Scientist: The surface this minibinder covers on a bacterial isoprenyl transferase combines a helix face, hydrophobic strands and nearby loops.

The target reads: MNNGKVPTHIAIIMDGNGRWAEQRGFPRLSGHQAGADSIRECIEVCGKIGVQYLTLYAFSSENWKRPSVEVKGLMDLLERFLRESIEEMIHQEVRLYAIGHLQDLPATCRHLLEKARERTASNRGITLVLALSYSSRMEIVDAARRIVQAVQDGQVDMDQIDDQLFGNYLYTQGIPDPDLLIRTSGEIRLSNFLLWQSSYTLWTSMVAAAVAMGNSDG

The 65-residue starting binder reads: MFVTDLEPESPEVTDDDLAEAVVRYLRALERYVDSDDPGLTFATIARKLEGLEIPGVRVVVTEVN

Predicted complex (target, then binder):
């Protein structure tokens, strides 16, 4: 399927230009519904061209620190996205997967995720990976704990622990590392996203056109 | 009269505009994937897409080596 022109795994960070507005005290809630429509289109296009995995950094563990009204709005949007997208995912043969501390999500979101995963499990197209309540540093900590437990249980010898085995204990076990990361801000930091997995990933940034310099709110 | 390196571009770009820019980028990638050019890889396509014109948005490629 992959003729060298198609990335196997695309990862996307949609934190956008709202960071600039937040620094100036403006709310970031506008446009969330329209963003969901664009996400559905991203999934469709990636699937059409033969991308096998699409990972979306949909909600970081740090996002819990946002104002509670914003967090609630994002959770409501996630719920609506899952309810409205499941039949289209089935039609497009999309398989749903989620990574992160999913137990932190509202019960309705968790149940919808479980239902969507079950209903799409046999699909043969692109795998959509939603990173929700996700922290790459916590993923690494969780993997370390699971490896220690596996050694104590006799499933793994300490001498077998290398980078390949460690990778098998990450949430992304069975998923190849991303070939291409797309980010919708001028931010070049990894932002606690796929720190282990993105070592050789090509980055493409969608940077808002130049912002005039020189004004200080002082 | 001085010419600056910083030009005002389009009006303030929203998060929705950036999400739409990702879609346009992926559709442009699709067109290269469909082409018969045997010398293209996704990495070379990504570089060619730095010239992609999207209102209010600049596409930048950064290699991590």
């Amino acid at each position: 399927m992959n003729n060298g022109k198609v990335p196997t795994h695309i990862a996307i960070i949609m934190d956008g230009n709202g960071r600039w507005a937040e620094q100036r005290g403006f709310p970031r809630l506008s446009g969330h519904q329209a963003g969901a429509d664009s996400i559905r289109e991203c999934i469709e296009v990636c699937g059409k061209i033969g991308v096998q995995y699409l990972t979306l950094y949909a909600f970081s563990s740090e996002n819990w620190k946002r104002p509670s009204v914003e967090v609630k709005g994002l959770m409501d949007l996630l719920e609506r996205f899952l309810r409205e997208s499941i039949e289209e995912m089935i039609h497009q043969e999309v398989r749903l997967y989620a990574i992160g501390h999913l137990q932190d999500l509202p019960a309705t979101c968790r149940h919808l995720l479980e239902k969507a995963r079950e209903r799409t499990a046999s699909n043969r197209g692109i795998t959509l990976v939603l990173a929700l309540s996700y922290s790459s540093r916590m993923e690494i900590v969780d993997a370390a704990r699971r490896i220690v437990q596996a050694v104590q249980d006799g499933q793994v010898d300490m001498d077998q622990i290398d980078d390949q085995l460690f990778g098998n204990y990450l949430y992304t076990q069975g998923i190849p590392d991303p070939d291409l990361l797309i980010r919708t801000s001028g931010e070049i930091r990894l932002s606690n996203f796929l720190l282990w997995q993105s070592s050789y990933t090509l980055w493409t940034s969608m940077v808002a056109a130049a912002v005039a310099m020189g004004n200080s709110d002082g | 009269m001085f010419v600056t390196d910083l030009e005002p571009e389009s009006p303030e770009v929203t998060d929705d505009d950036l999400a739409e820019a990702v879609v346009r980028y992926l559709r442009a990638l699709e067109r290269y994937v469909d082409s018969d050019d045997p010398g293209l890889t996704f990495a070379t396509i990504a570089r060619k897409l730095e010239g992609l014109e999207i209102p209010g948005v600049r596409v930048v490629v950064t290699e991590v080596n």

Colleague: The structures and outcomes we discuss are all model predictions, untested by experiment. Each step mutates the template, meaning the best design so far, and is compared with it.

Scientist: What does E30I do to affinity?

Colleague: It lowers predicted affinity sharply. E30, on the binder's first helix, lies against target K48 and I49 and forms a salt bridge with K48. Isoleucine removes the charge and adds a branch near the backbone, and no reliable pose emerges.

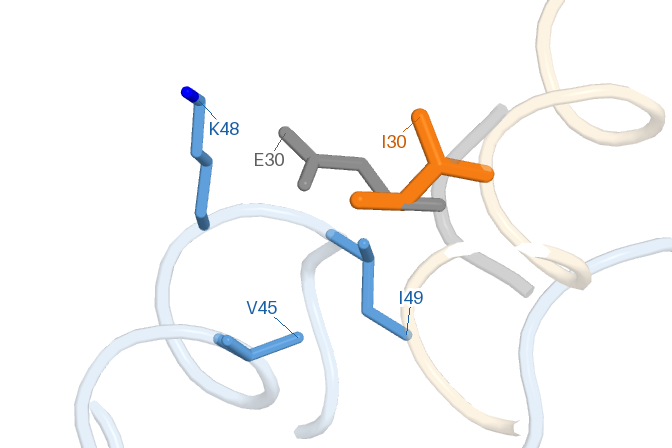
E30I near target V45, K48 and I49, with the old side chain gray, the new one orange and target residues blue. The close-ups each come from a single predicted structure, whose polar contacts are dashed; some don't hold up in repeat predictions, and the text doesn't count them.

Scientist: Would you tag F42R+T62E as better, worse or a tie?

Colleague: Far worse, with no convincing complex predicted. Binder F42 nestles against target K5, P7, D179 and L202, while binder T62 pairs its backbone with target W203. Both become charged, and either could be responsible.

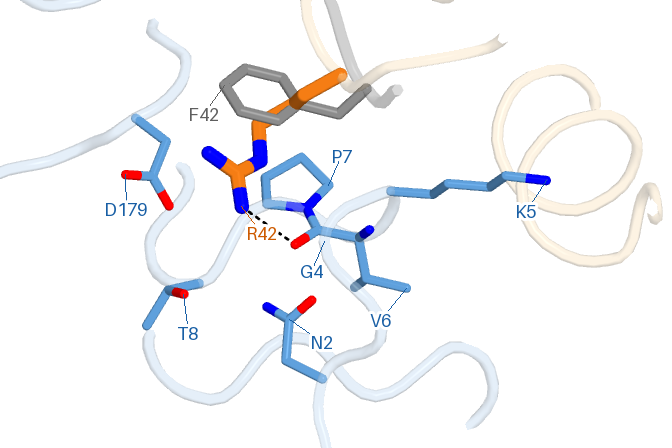
F42R beside target K5, P7 and D179.

Scientist: How should D16P+T62F rank against the template?

Colleague: Far below it, as the model cannot settle on a pose. Binder D16 touches target A34, and proline may distort the first helix there. Phenylalanine might instead crowd the strand pairing with target W203.

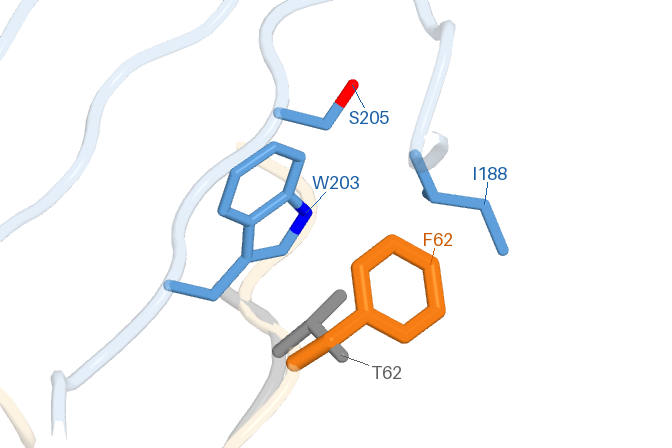
T62F near target I188, W203 and S205.

Scientist: Might L40Y+V59M make this a weaker binder?

Colleague: Yes, it is predicted to be much weaker. Binder L40 rests on target K5, and binder V59 only grazes target T204, S205 and M206. Both grow larger, but without a dependable pose the cause is unclear.

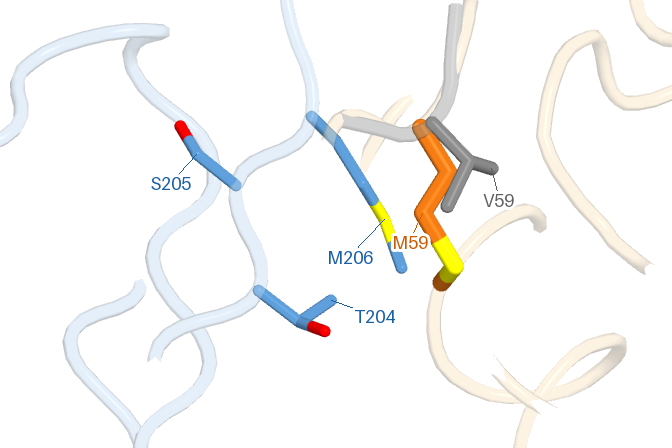
V59M alongside target T204, S205 and M206.

Scientist: Tell me whether V23I affects binding.

Colleague: It doesn't appear to in the model. Either side chain touches target S38 and E41, so the extra methyl group seems tolerated without adding much. The starting design remains the template.

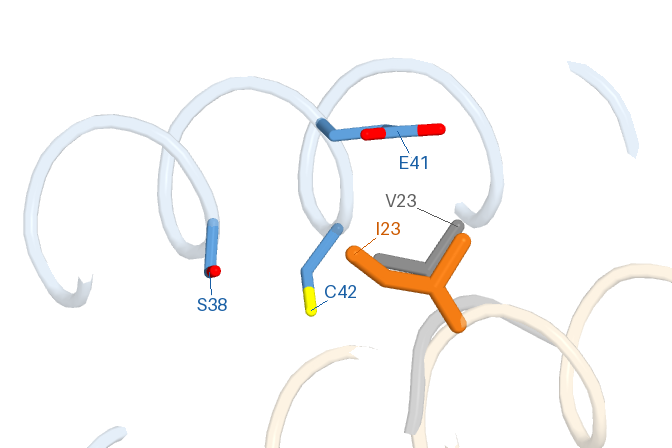
V23I with target S38, E41 and C42.

Scientist: What does E30K do to affinity?

Colleague: It raises predicted affinity, and K30 joins the template. Lysine still lies against target K48 and I49, although the salt bridge goes. Given the isoleucine result, a long, flexible chain with a polar tip may matter more than charge pairing. The local contacts don't explain the gain itself.

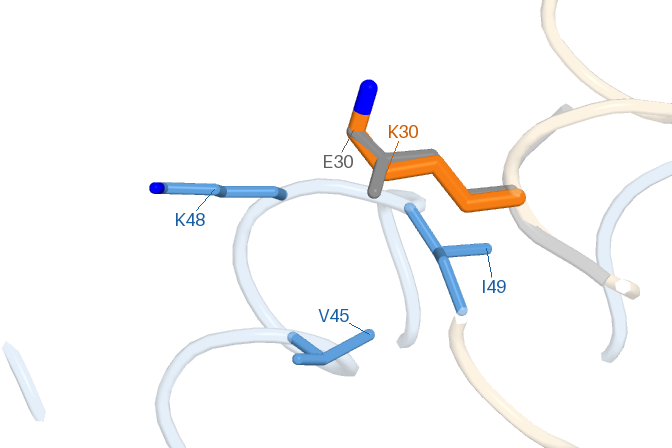
E30K beside target V45, K48 and I49.

Scientist: Better, worse or tie for E12Y+R27I?

Colleague: Worse, in the prediction. Binder position 12 makes only glancing contact either way. At 27, isoleucine keeps touching target V45 but gives up arginine's packing and salt bridge with target E41. That loss may contribute, but the mutations come together and the pose shifts.

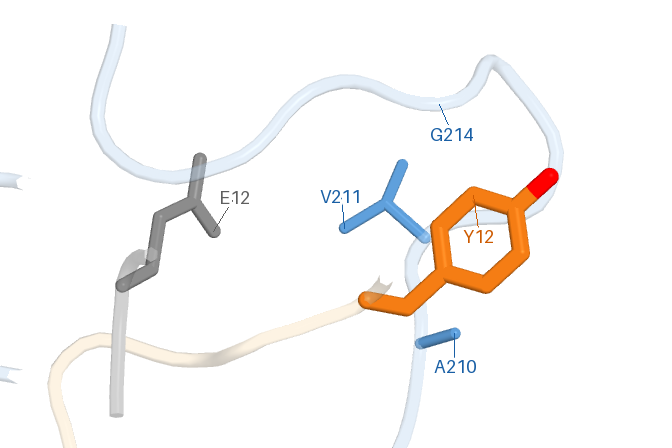
E12Y near target A210, V211 and G214, with the old binder overlaid on the new pose.

Scientist: Where does E20R+L26D rank?

Colleague: Far below the template, with no trustworthy pose computed. E20R could relieve repulsion from target E41. However, binder L26 sits against target C42, V45 and C46, and burying aspartate in that nonpolar patch is probably costly.

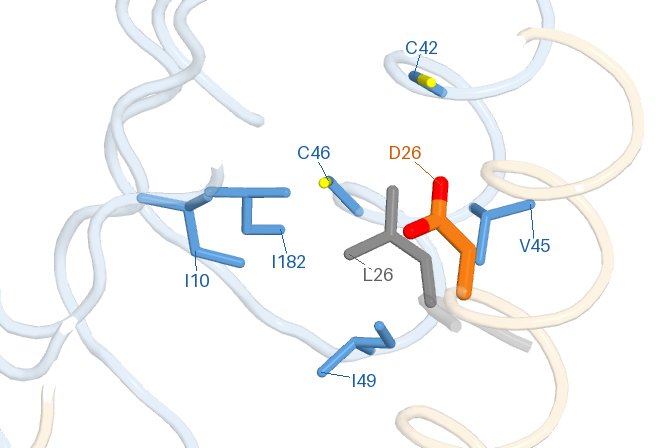
L26D among target C42, V45 and C46, with the variant overlaid on the earlier pose.

Scientist: I wonder whether V3E+L26V weakens binding.

Colleague: Yes, modelled binding is weaker. Binder position 3 has no consistent target contact before or after. The shorter valine at 26 reaches target V45 and C46 but loses C42, suggesting that leucine fills this patch better.

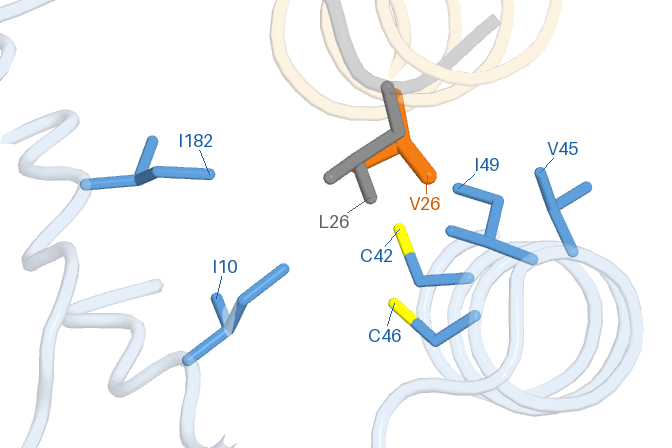
L26V facing target C42, V45 and C46.

Scientist: Does A19I+A46I affect binding?

Colleague: It seems to: predicted binding improves, and both mutations enter the template. Binder I19 keeps alanine's contact with target M14 and adds S38. On the binder's second helix, A46 hardly reaches target L202, whereas I46 meets both L180 and L202. Either larger side chain could be filling spare room.

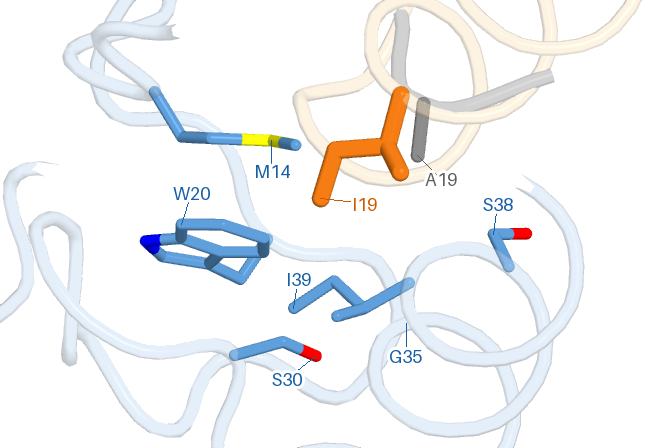
A19I near target M14, G35 and S38.

Scientist: What does I19A+T41N do to affinity?

Colleague: Nothing meaningful; computed affinity holds steady, and the template stays. Alanine gives up target S38 but retains M14, while binder position 41 skims target G4 and K5 either way. This hints that I46 matters more than I19, unless N41 masks a loss.

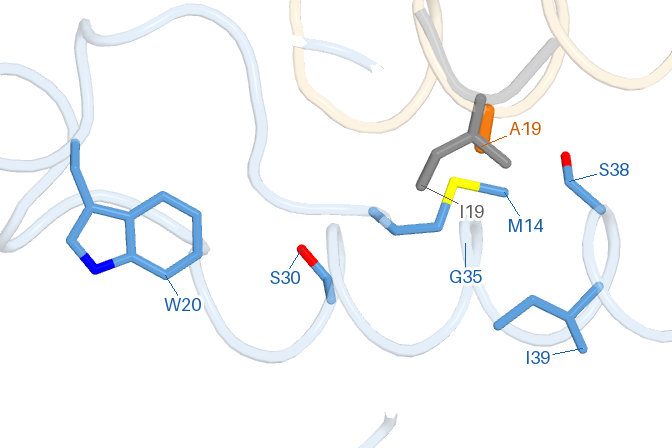
I19A beside target M14, G35 and S38.

Scientist: Tag K30F: better, worse or tie.

Colleague: Worse, by a large predicted margin. Phenylalanine still touches target K48 and I49, but the pose moves and binder L18 and A21 lose target M206. Like isoleucine, it lacks the polar tip this position seems to prefer.

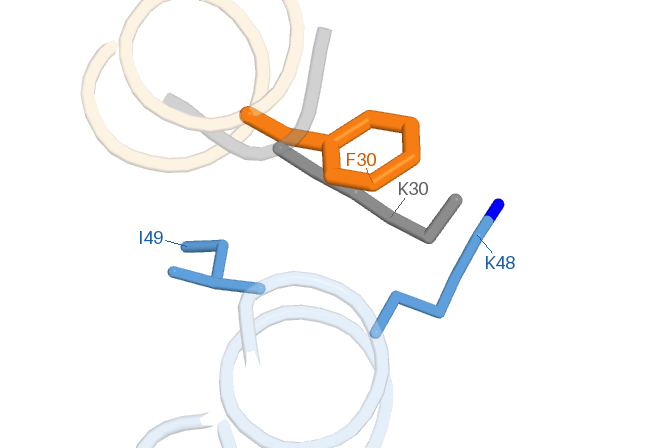
K30F next to target K48 and I49.

Scientist: How does E7I+I19A rank against the template?

Colleague: Above it in predicted binding, so it becomes the template. Binder E7 has no stable contact, but I7 lies against target R19, perhaps along its nonpolar stem. Binder A19 only brushes target M14, G35 and S38. The pose changes and the binder's first strand engages: M1 meets target D179 and S198, and binder F2 pairs its backbone with target D179.

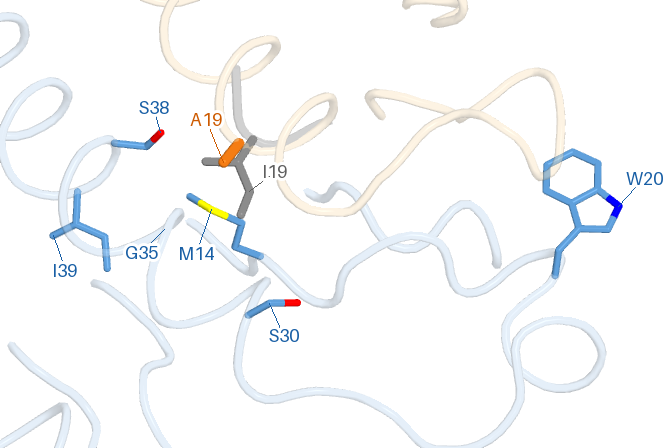
I19A with target M14, G35 and S38.

Scientist: Could you tell me if P11V+L18I makes a weaker binder?

Colleague: Yes, a far weaker one in the model. Binder P11 touches target W20 and hydrogen-bonds through its backbone to target R24; valine keeps neither contact. Binder I18 retains leucine's contacts with target G16, N17 and T184 and adds A208. Yet the pose shifts and the first strand loses its pairing with target D179. Either mutation could cause that.

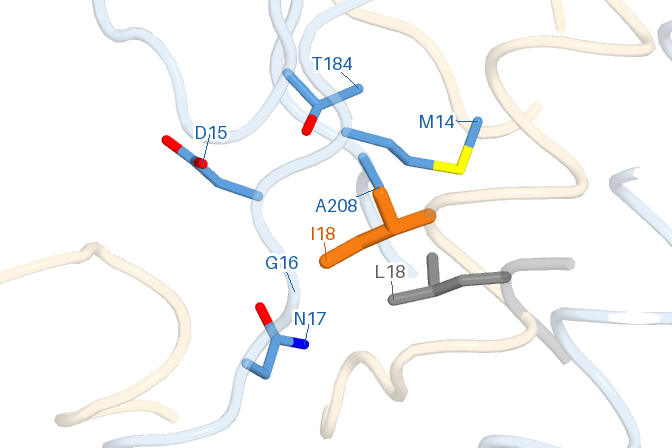
L18I among target G16, N17, T184 and A208.

Scientist: Tell me whether I7D affects binding.

Colleague: It seems to: predicted binding weakens greatly. Aspartate loses target R19 despite their opposite charges, the pose moves, and binder M1 and F2 let go of target D179. This lone mutation shows that position 7 matters in the model, plausibly because nonpolar packing holds the strand in place.

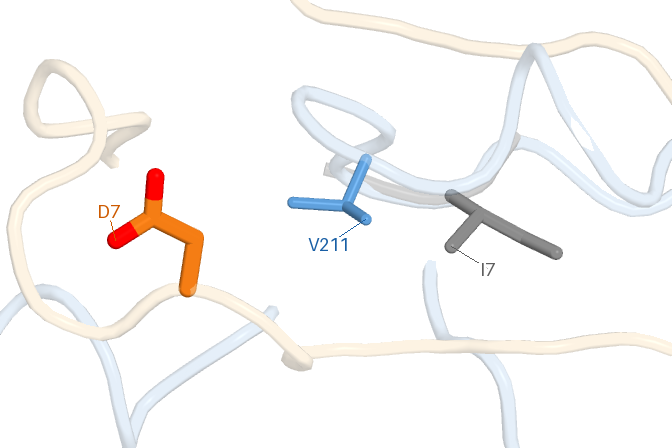
I7D near target V211, with the old binder overlaid on the new pose.

Scientist: What does V3T+P11A do to affinity?

Colleague: Nothing meaningful is predicted, so the template stays. Threonine resembles valine in shape and still touches target L181. Alanine loses proline's contacts with target W20 and R24, so those look dispensable. The P11V+L18I penalty may therefore come from side-chain branching at either position.

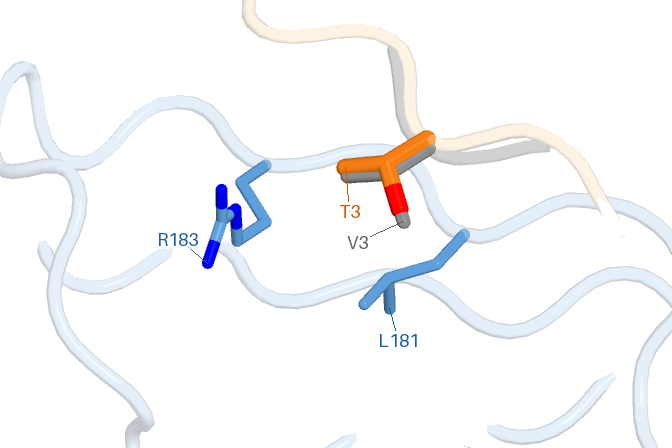
V3T beside target L181 and R183.

Scientist: Which design comes out best overall?

Colleague: The one carrying E7I+E30K+A46I, which has a confidently modelled interface and is predicted to bind far better than the start.

Its sequence is: MFVTDLIPESPEVTDDDLAEAVVRYLRALKRYVDSDDPGLTFATIIRKLEGLEIPGVRVVVTEVN

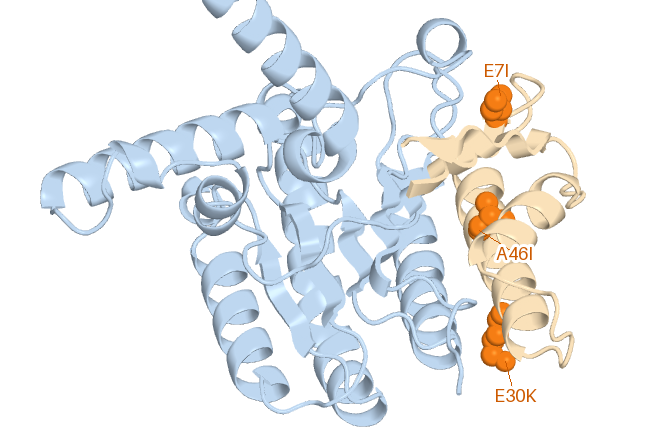
The final complex, with the target pale blue, the binder pale orange and side chains that differ from the start as orange spheres.

Scientist: So what does this target want from a binder?

Colleague: The predictions favor a first strand whose backbone pairs with target D179, L181 and R183, with isoleucine at binder position 7 against target R19. On the first helix, they favor leucine at 26 for target C42, V45 and C46, probably arginine at 27 for target E41, and flexible, polar-tipped lysine at 30 beside target K48 and I49. On the second helix, they support aromatic F42 against target P7 and hydrophobic I46 against target L180. The evidence for binder positions 26, 27, 42 and 46 comes only from paired mutations.

Binder positions 3, 19 and 23 appear to tolerate modest changes. The predictions argue against aspartate at 7 and bulky hydrophobic residues at 30. Less firmly, they discourage charge or shortening at 26, charge at 42, proline at 16 and replacing L18 or T62.